The target is a glutaredoxin family protein from cyanobacteria (Cyanophyceae), possibly one domain of a longer chain. The binder is an antibody Fv, directed at a site made of helices and loops.

Target sequence: MKQIIFYTKPGCHLCEGLAEKLAQVTQVEFQLEMRDITTNPQWFTRYQYEIPVLCLLENGQEKELPRFPPRMAVAKLEEKLAGYLA

Starting Fv: VH: QVQLVQSGAEVKKPGASVKVSCKASGYTFTKSSMHWVRQAPGQGLEWMGTIYIYAGITNYAQKFQGRVSMTRDTSTSTVYMELSSLRYEDTAVYYCAREDNDDDDEDAEYPRAYADYWGQGTLVTVSS VL: QSVLTQPASVSGSPGQSITISCTGTSSNIGGNNYVSWYQQHPGKAPKLMIYEVSKRPSGVSSRFSGSKSGNTASLTISGLQAEDEADYYCFSLAKNSKLVFGGGTKLTVL

Computed backbone of the complex, before any changes:
Amino acid sequence: MKQIIFYTKPGCHLCEGLAEKLAQVTQVEFQLEMRDITTNPQWFTRYQYEIPVLCLLENGQEKELPRFPPRMAVAKLEEKLAGYLA
Amino acid sequence: QVQLVQSGAEVKKPGASVKVSCKASGYTFTKSSMHWVRQAPGQGLEWMGTIYIYAGITNYAQKFQGRVSMTRDTSTSTVYMELSSLRYEDTAVYYCAREDNDDDDEDAEYPRAYADYWGQGTLVTVSS
Amino acid sequence: QSVLTQPASVSGSPGQSITISCTGTSSNIGGNNYVSWYQQHPGKAPKLMIYEVSKRPSGVSSRFSGSKSGNTASLTISGLQAEDEADYYCFSLAKNSKLVFGGGTKLTVL
């Protein structure tokens, strides 16, 4: 099963919207690990102006996925995610 | 009504350290980050680093890594910048400048990397 | 040496429009929309004039506008007035949440 890391922080409206959409994904199977960047200085320094960020974790390596526009429909997000995880 | 009031001018010798304070008022201190920016006489603005107030997390410009320390005291709404191993070229006006992190406004969808309110500046002179 | 390149000076006459450029790379100006502009009069703290490329804070004259194309951001001041004579700095997000200023542009109103 593919693992996705979701870098977020409390109060991030774009992060909340993406999380809600990811919870509606049924056509692609993956594990989601939520990472609050405010708990880790390295994550914060790297991602504070970029969140929400999704990374595919494979073989101990994180690969950032392309950003999803905030208005993207869940069906389109599912399609893109299937491609990235293939 | 947002105010950033900095500590007074300092005169230091080469090799010393300086600690500049910036007291914030008129907004929710923990819903912000504070930039430190300096300006040498006749020169441009130079970003030194930023502290995220809520968690105390810092990000420093590479040039200052190892010489600068930024801290905050949430009980007094004050940010501190300490610069060590001072050199003559560290003579500058040092500014604190706020980045609002309050997610309540209409544009909360974008993290903001800007400085909307500035302190009055603190002159630090390094001389023998 | 500034990562973002601005002209050292520009000049204009009252009532004219002028544009100040800020050129970076795909790692900063070209890679995101977190670009802001600051006005600084002699002896004063800088003032935010434009953020997120083109947005004006409350209280900033509509004579000030911002734009971006590729790796270059621009500040345009229309209807130039004597009080616009100041130094102007661009400011951009770069990689690893580092922030960078341009070298500054002195605007003279003749």

The site includes helical residues His13, Leu14, Thr38, Phe44 and Thr45, along with loop residues Lys9, Pro10, Gln48 to Ile51, Arg67 and Pro69 to Arg71. Binder residues are marked HC (heavy chain) or LC (light chain) and numbered sequentially along each chain; unmarked residues are the target's.

All structures and outcomes here are computed, not measured. Each variant is compared with the baseline, the best design up to that point.

## Variant 1: HC 112

HC p.Arg112Ile replaces a CDR-H3 arginine that only grazes Tyr49. The variant ranks worse, and the model cannot place it confidently. So faint a contact does not explain the loss; perhaps a branched, hydrophobic side chain disturbs the loop.

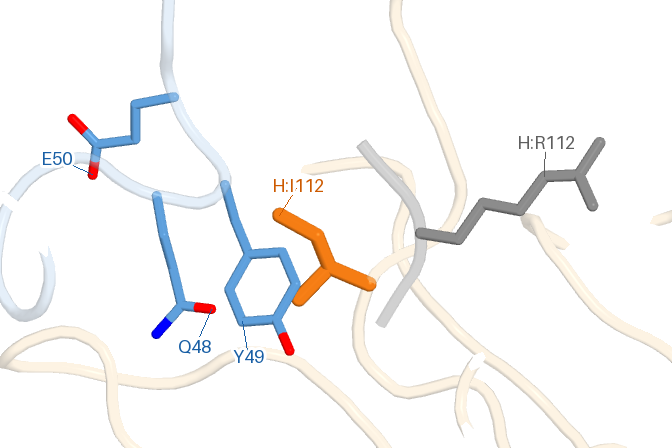
HC p.Arg112Ile overlaid on the baseline pose near Gln48, Tyr49 and Glu50, with the old side chain gray, the new one orange and target residues blue. Only one of the repeated predictions is pictured each time, with dashes for its possible hydrogen bonds; the text follows the consensus of the predictions, so the two can differ.

## Variant 2: LC 96

In CDR-L3, LC p.Asn96Leu changes a residue that brushes Thr45 and Arg46. It comes out behind in the prediction, with no reliable binding geometry. This spot beside two polar residues may prefer a polar side chain.

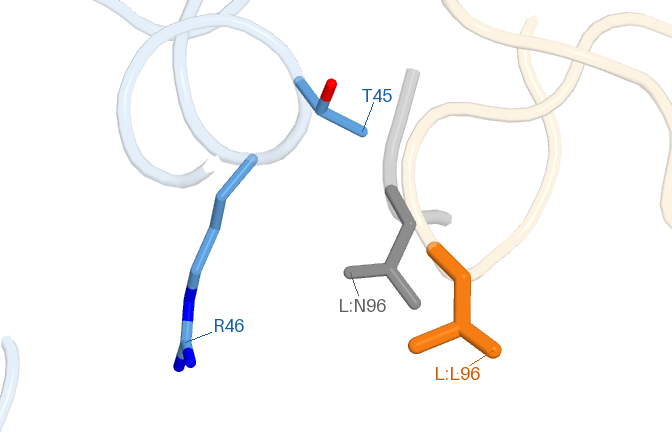
LC p.Asn96Leu overlaid on the baseline pose beside Thr45 and Arg46.

## Variant 3: HC 52

HC p.Tyr52Glu removes a CDR-H2 ring that rests against Thr38 and Phe44. The replacement is predicted to destabilize the complex, and its placement is uncertain. A charged carboxylate is probably a poor substitute for an aromatic surface next to Phe44.

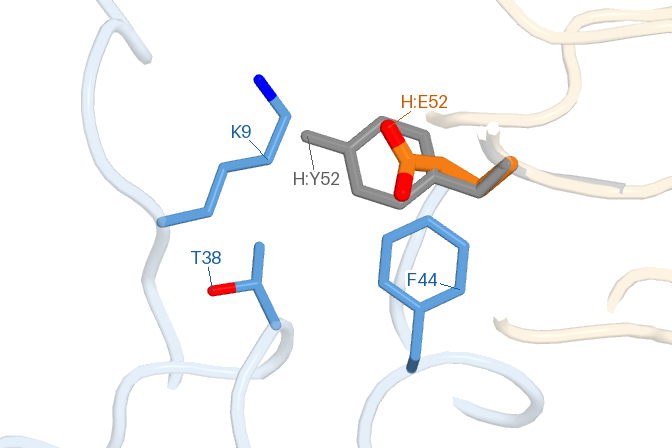
HC p.Tyr52Glu overlaid on the baseline pose with Lys9, Thr38 and Phe44.

## Variant 4: LC 97

LC p.Ser97Met alters a CDR-L3 serine that hydrogen-bonds to the Thr45 backbone and lies against Gln48 and Tyr49. This is a far poorer predicted binder, with no dependable pose. Methionine lacks the hydroxyl and likely crowds a tight space.

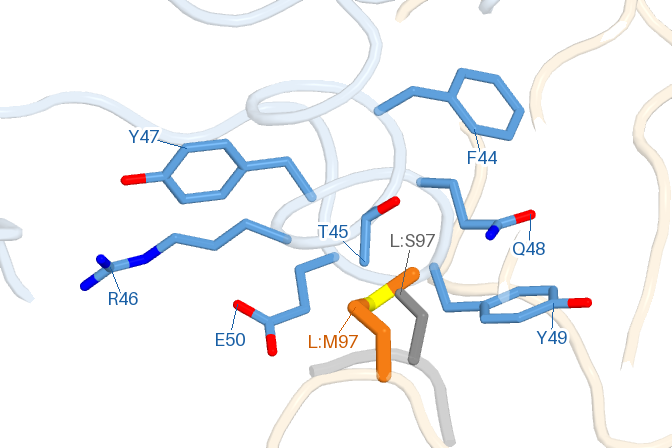
LC p.Ser97Met overlaid on the baseline pose along the stretch from Phe44 to Glu50.

## Variant 5: LC 99

LC p.Leu99Phe replaces a CDR-L3 leucine that hardly reaches Tyr49. The variant ranks better and becomes the baseline. The new ring packs against Tyr49, and LC Ser97 gains contact with Thr45. The larger, flat side chain plausibly fills a gap that leucine leaves open.

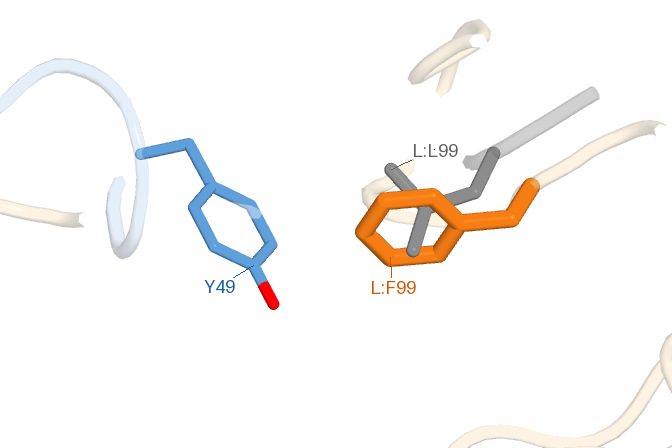
LC p.Leu99Phe next to Tyr49.

## Variant 6: HC 104

HC p.Asp104Leu swaps a CDR-H3 aspartate in marginal contact with His13. The ranking is essentially unchanged, so the baseline stays. Leucine is just as peripheral, which may be why the chemistry matters little, although HC Asp103 loses contacts with Gly11 and the Cys12 backbone.

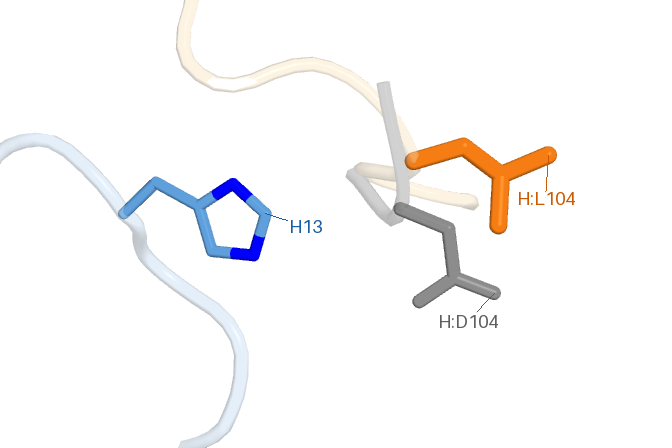
HC p.Asp104Leu near His13.

## Variant 7: HC 99

HC p.Glu99Gln neutralizes a CDR-H3 residue that both hydrogen-bonds to Tyr49 and packs against it. This is predicted to stabilize the complex and is carried forward.

Glutamine keeps both interactions, probably at a lower cost than burying a charge. Elsewhere, HC Tyr52 reaches Lys9, HC Tyr54 meets Pro10 and HC Glu106 forms a salt bridge with Arg71. HC Asp103 lets go of Gly11 and Cys12, and LC Ser97 no longer packs against Thr45.

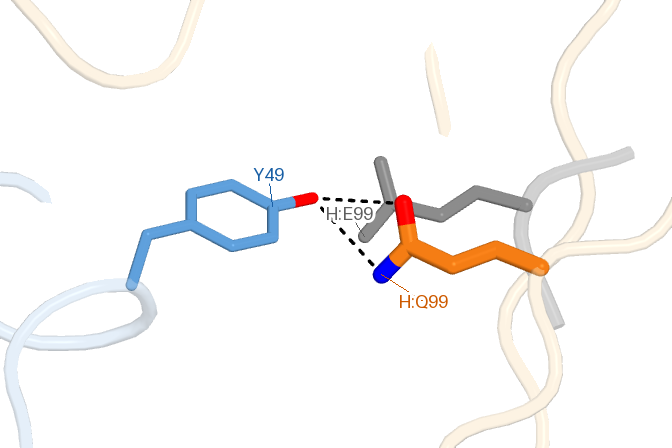
HC p.Glu99Gln beside Tyr49.

## Variant 8: LC 97

LC p.Ser97Gly strips away a side chain from a residue that now hydrogen-bonds to Gln48 and the Thr45 backbone while contacting Tyr49. The result ranks worse. Glycine retains only a faint touch on Thr45. Taken with the methionine result, this suggests that serine supplies both the right size and a useful hydroxyl.

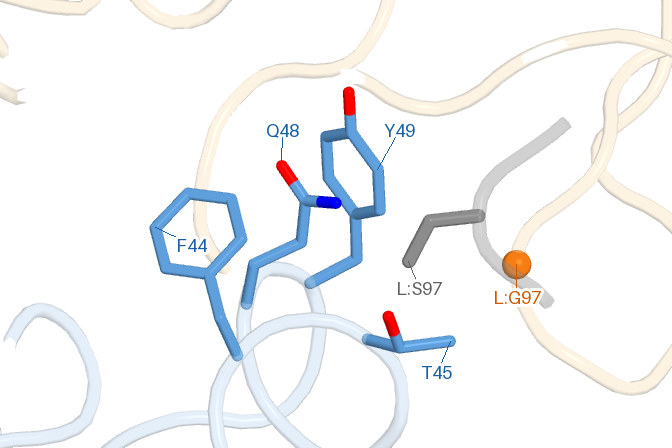
LC p.Ser97Gly with Phe44, Thr45, Gln48 and Tyr49.

## Variant 9: HC 102, LC 97 and LC 99

Here HC p.Asp102Glu, LC p.Ser97Tyr and LC p.Phe99Tyr come together. Beforehand, HC Asp102 skims His13, LC Ser97 bonds to Thr45 and Gln48, and both LC residues lean on Tyr49. The combination comes out far behind in the prediction.

The Fv docks differently: LC Tyr97 lies against Gly11, Cys12 and His13, LC Tyr99 hydrogen-bonds to His13, and HC Glu102 has no consistent partner. The added bulk may not fit the original arrangement, but no single replacement can be blamed.

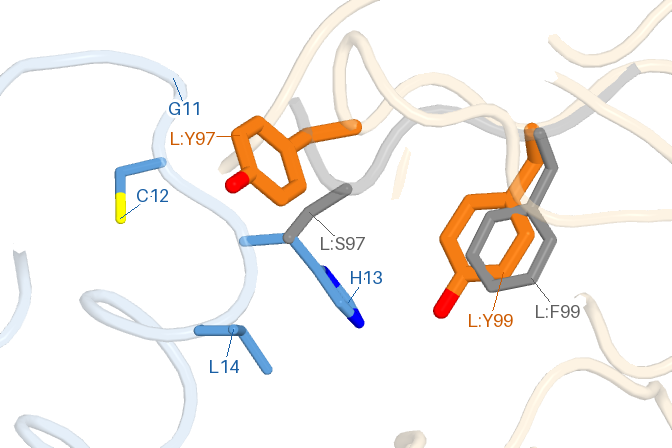
LC p.Ser97Tyr and LC p.Phe99Tyr near Gly11 to Leu14, with the old binder overlaid on the new pose.

## Variant 10: HC 103, LC 34 and LC 96

This variant combines HC p.Asp103Glu, LC p.Tyr34Arg and LC p.Asn96Asp. HC Asp103 has a backbone hydrogen bond to His13, and LC Asn96 just touches Thr45. LC Tyr34, in CDR-L1, packs against Tyr49 and bonds to its backbone. The trio is a far better predicted binder and becomes the baseline.

LC Arg34 keeps the bond to the Tyr49 backbone and adds a salt bridge with Glu50, while LC Asp96 settles against Thr45. HC Glu103 only brushes His13, which now bonds to HC Asp102. HC Tyr52 loses Thr38, and LC Ser97 stops packing against Gln48. The new charge pair is an appealing explanation, but its contribution is not isolated.

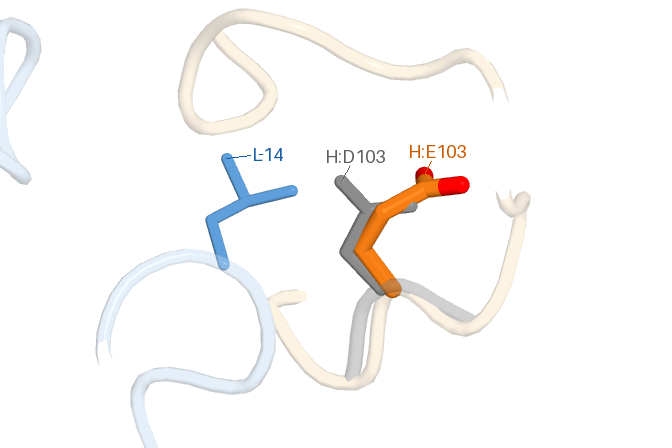
HC p.Asp103Glu near Leu14.

## Variant 11: HC 110

HC p.Tyr110Ile replaces a CDR-H3 ring lying against Arg67. It ranks worse. Isoleucine still contacts Arg67, and HC Glu103 gains contacts with His13 and Leu14, but the bond from HC Asp102 to His13 disappears. An aromatic face may suit arginine better than an aliphatic chain does.

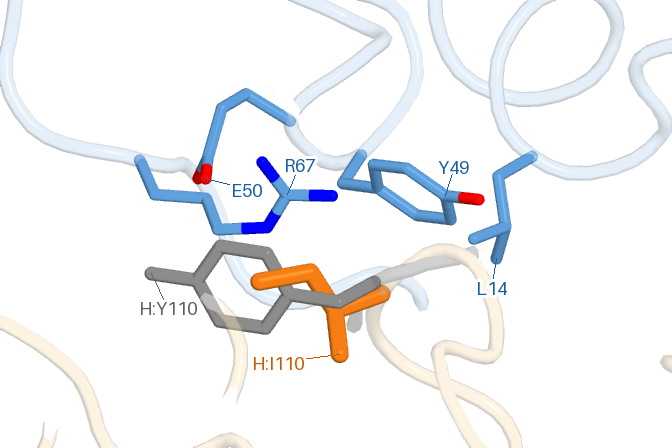
HC p.Tyr110Ile with Leu14, Tyr49, Glu50 and Arg67.

## Variant 12: HC 112

HC p.Arg112Asn changes the arginine at the fringe of Tyr49. The prediction puts it about level with the baseline, and it is not adopted. Asparagine makes equally little contact, while HC Tyr52 regains Thr38. Given the isoleucine result on an earlier baseline, polarity may matter more here than charge.

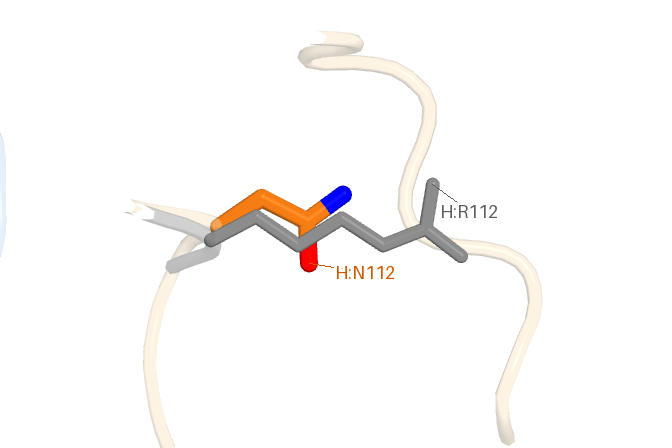
HC p.Arg112Asn, with no target residue close enough to be drawn.

## Variant 13: HC 52

HC p.Tyr52Gln substitutes the ring that now contacts Lys9 and Phe44. The variant is a poorer predicted binder. Glutamine keeps Phe44 but loses Lys9, and LC Asp96 leaves Thr45, though HC Ala55 picks up Thr38 and LC Ser97 regains Gln48. Since glutamate also ranks worse here, the ring itself seems to matter.

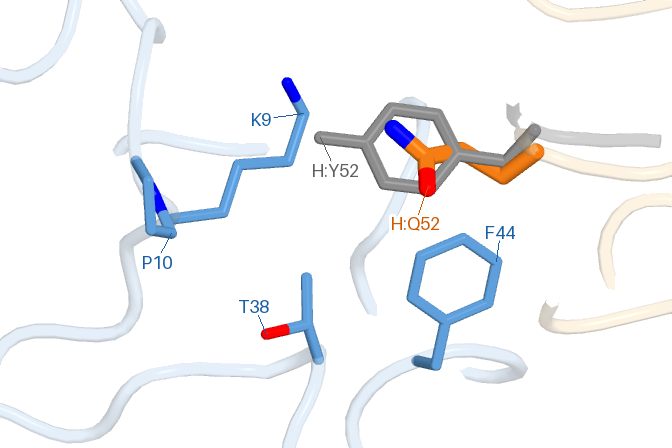
HC p.Tyr52Gln among Lys9, Pro10, Thr38 and Phe44.

## Variant 14: HC 33

HC p.Ser33Gln lengthens a CDR-H1 residue that scarcely meets Gln48. It is predicted to destabilize the complex. Yet glutamine hydrogen-bonds to Gln48 and Tyr49, and other residues gain packing, while LC Asp96 loses Thr45. The contacts do not readily explain the outcome; burying a larger polar group may cost more than its bonds return.

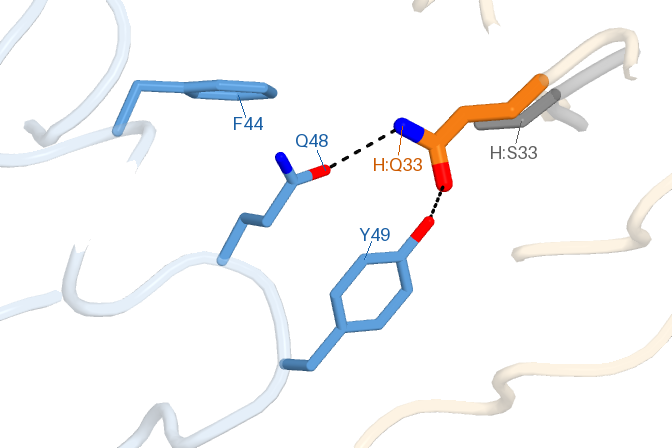
HC p.Ser33Gln with Phe44, Gln48 and Tyr49.

## Variant 15: HC 103

HC p.Glu103His exchanges a glutamate that lightly touches His13. It ranks about the same, leaving the baseline in place. Histidine finds no lasting partner, and the links from HC Asp102 to His13 and HC Asp107 to Arg71 vanish. These peripheral contacts appear to count for little.

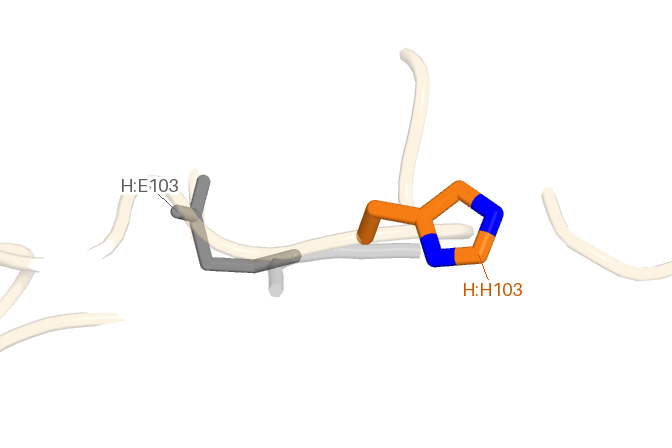
HC p.Glu103His, with no target residue near enough to be shown.

## Variant 16: HC 111

HC p.Pro111Leu replaces a CDR-H3 proline nestled against Tyr49, Glu50 and Ile51. The variant comes out behind in the prediction. Leucine holds only Ile51, and HC Asp102 loses its bond to His13. Proline's compact ring probably both fits this surface and steadies the loop.

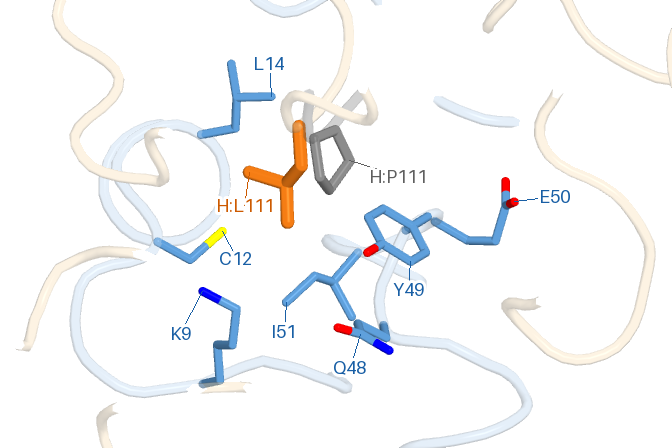
HC p.Pro111Leu with Tyr49, Glu50, Ile51 and neighboring target residues.

## What the target wants

The best design overall is variant 10, which carries HC p.Glu99Gln, HC p.Asp103Glu, LC p.Tyr34Arg, LC p.Asn96Asp and LC p.Leu99Phe. It ranks far better than the starting Fv, and its interface is predicted with confidence.

Final Fv: VH: QVQLVQSGAEVKKPGASVKVSCKASGYTFTKSSMHWVRQAPGQGLEWMGTIYIYAGITNYAQKFQGRVSMTRDTSTSTVYMELSSLRYEDTAVYYCARQDNDEDDEDAEYPRAYADYWGQGTLVTVSS VL: QSVLTQPASVSGSPGQSITISCTGTSSNIGGNNRVSWYQQHPGKAPKLMIYEVSKRPSGVSSRFSGSKSGNTASLTISGLQAEDEADYYCFSLAKDSKFVFGGGTKLTVL

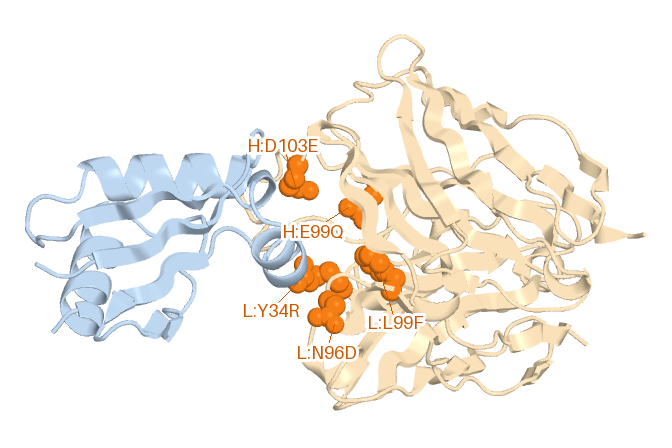
The final complex, with the target pale blue, the binder pale orange and side chains that differ from the start shown as orange spheres.

The predictions favor an interface built around Tyr49, with a phenylalanine ring at LC 99, a neutral hydrogen-bonding glutamine at HC 99, proline at HC 111 and a small serine at LC 97 that also bonds to the Thr45 backbone. On either side, they favor tyrosine at HC 52 against Lys9 and Phe44, and at HC 110 against Arg67. LC Arg34 opposite Glu50 and LC Asp96 beside Thr45 belong to the preferred design, though their support comes only from a combined change.

The modelled outcomes argue against removing those rings, enlarging or shrinking LC Ser97, lengthening HC Ser33, or putting branched hydrophobic residues at LC 96 and HC 112. HC 103 and HC 104 look more tolerant. Close packing and well-placed polar groups around Tyr49 appear to matter more than simply adding contacts.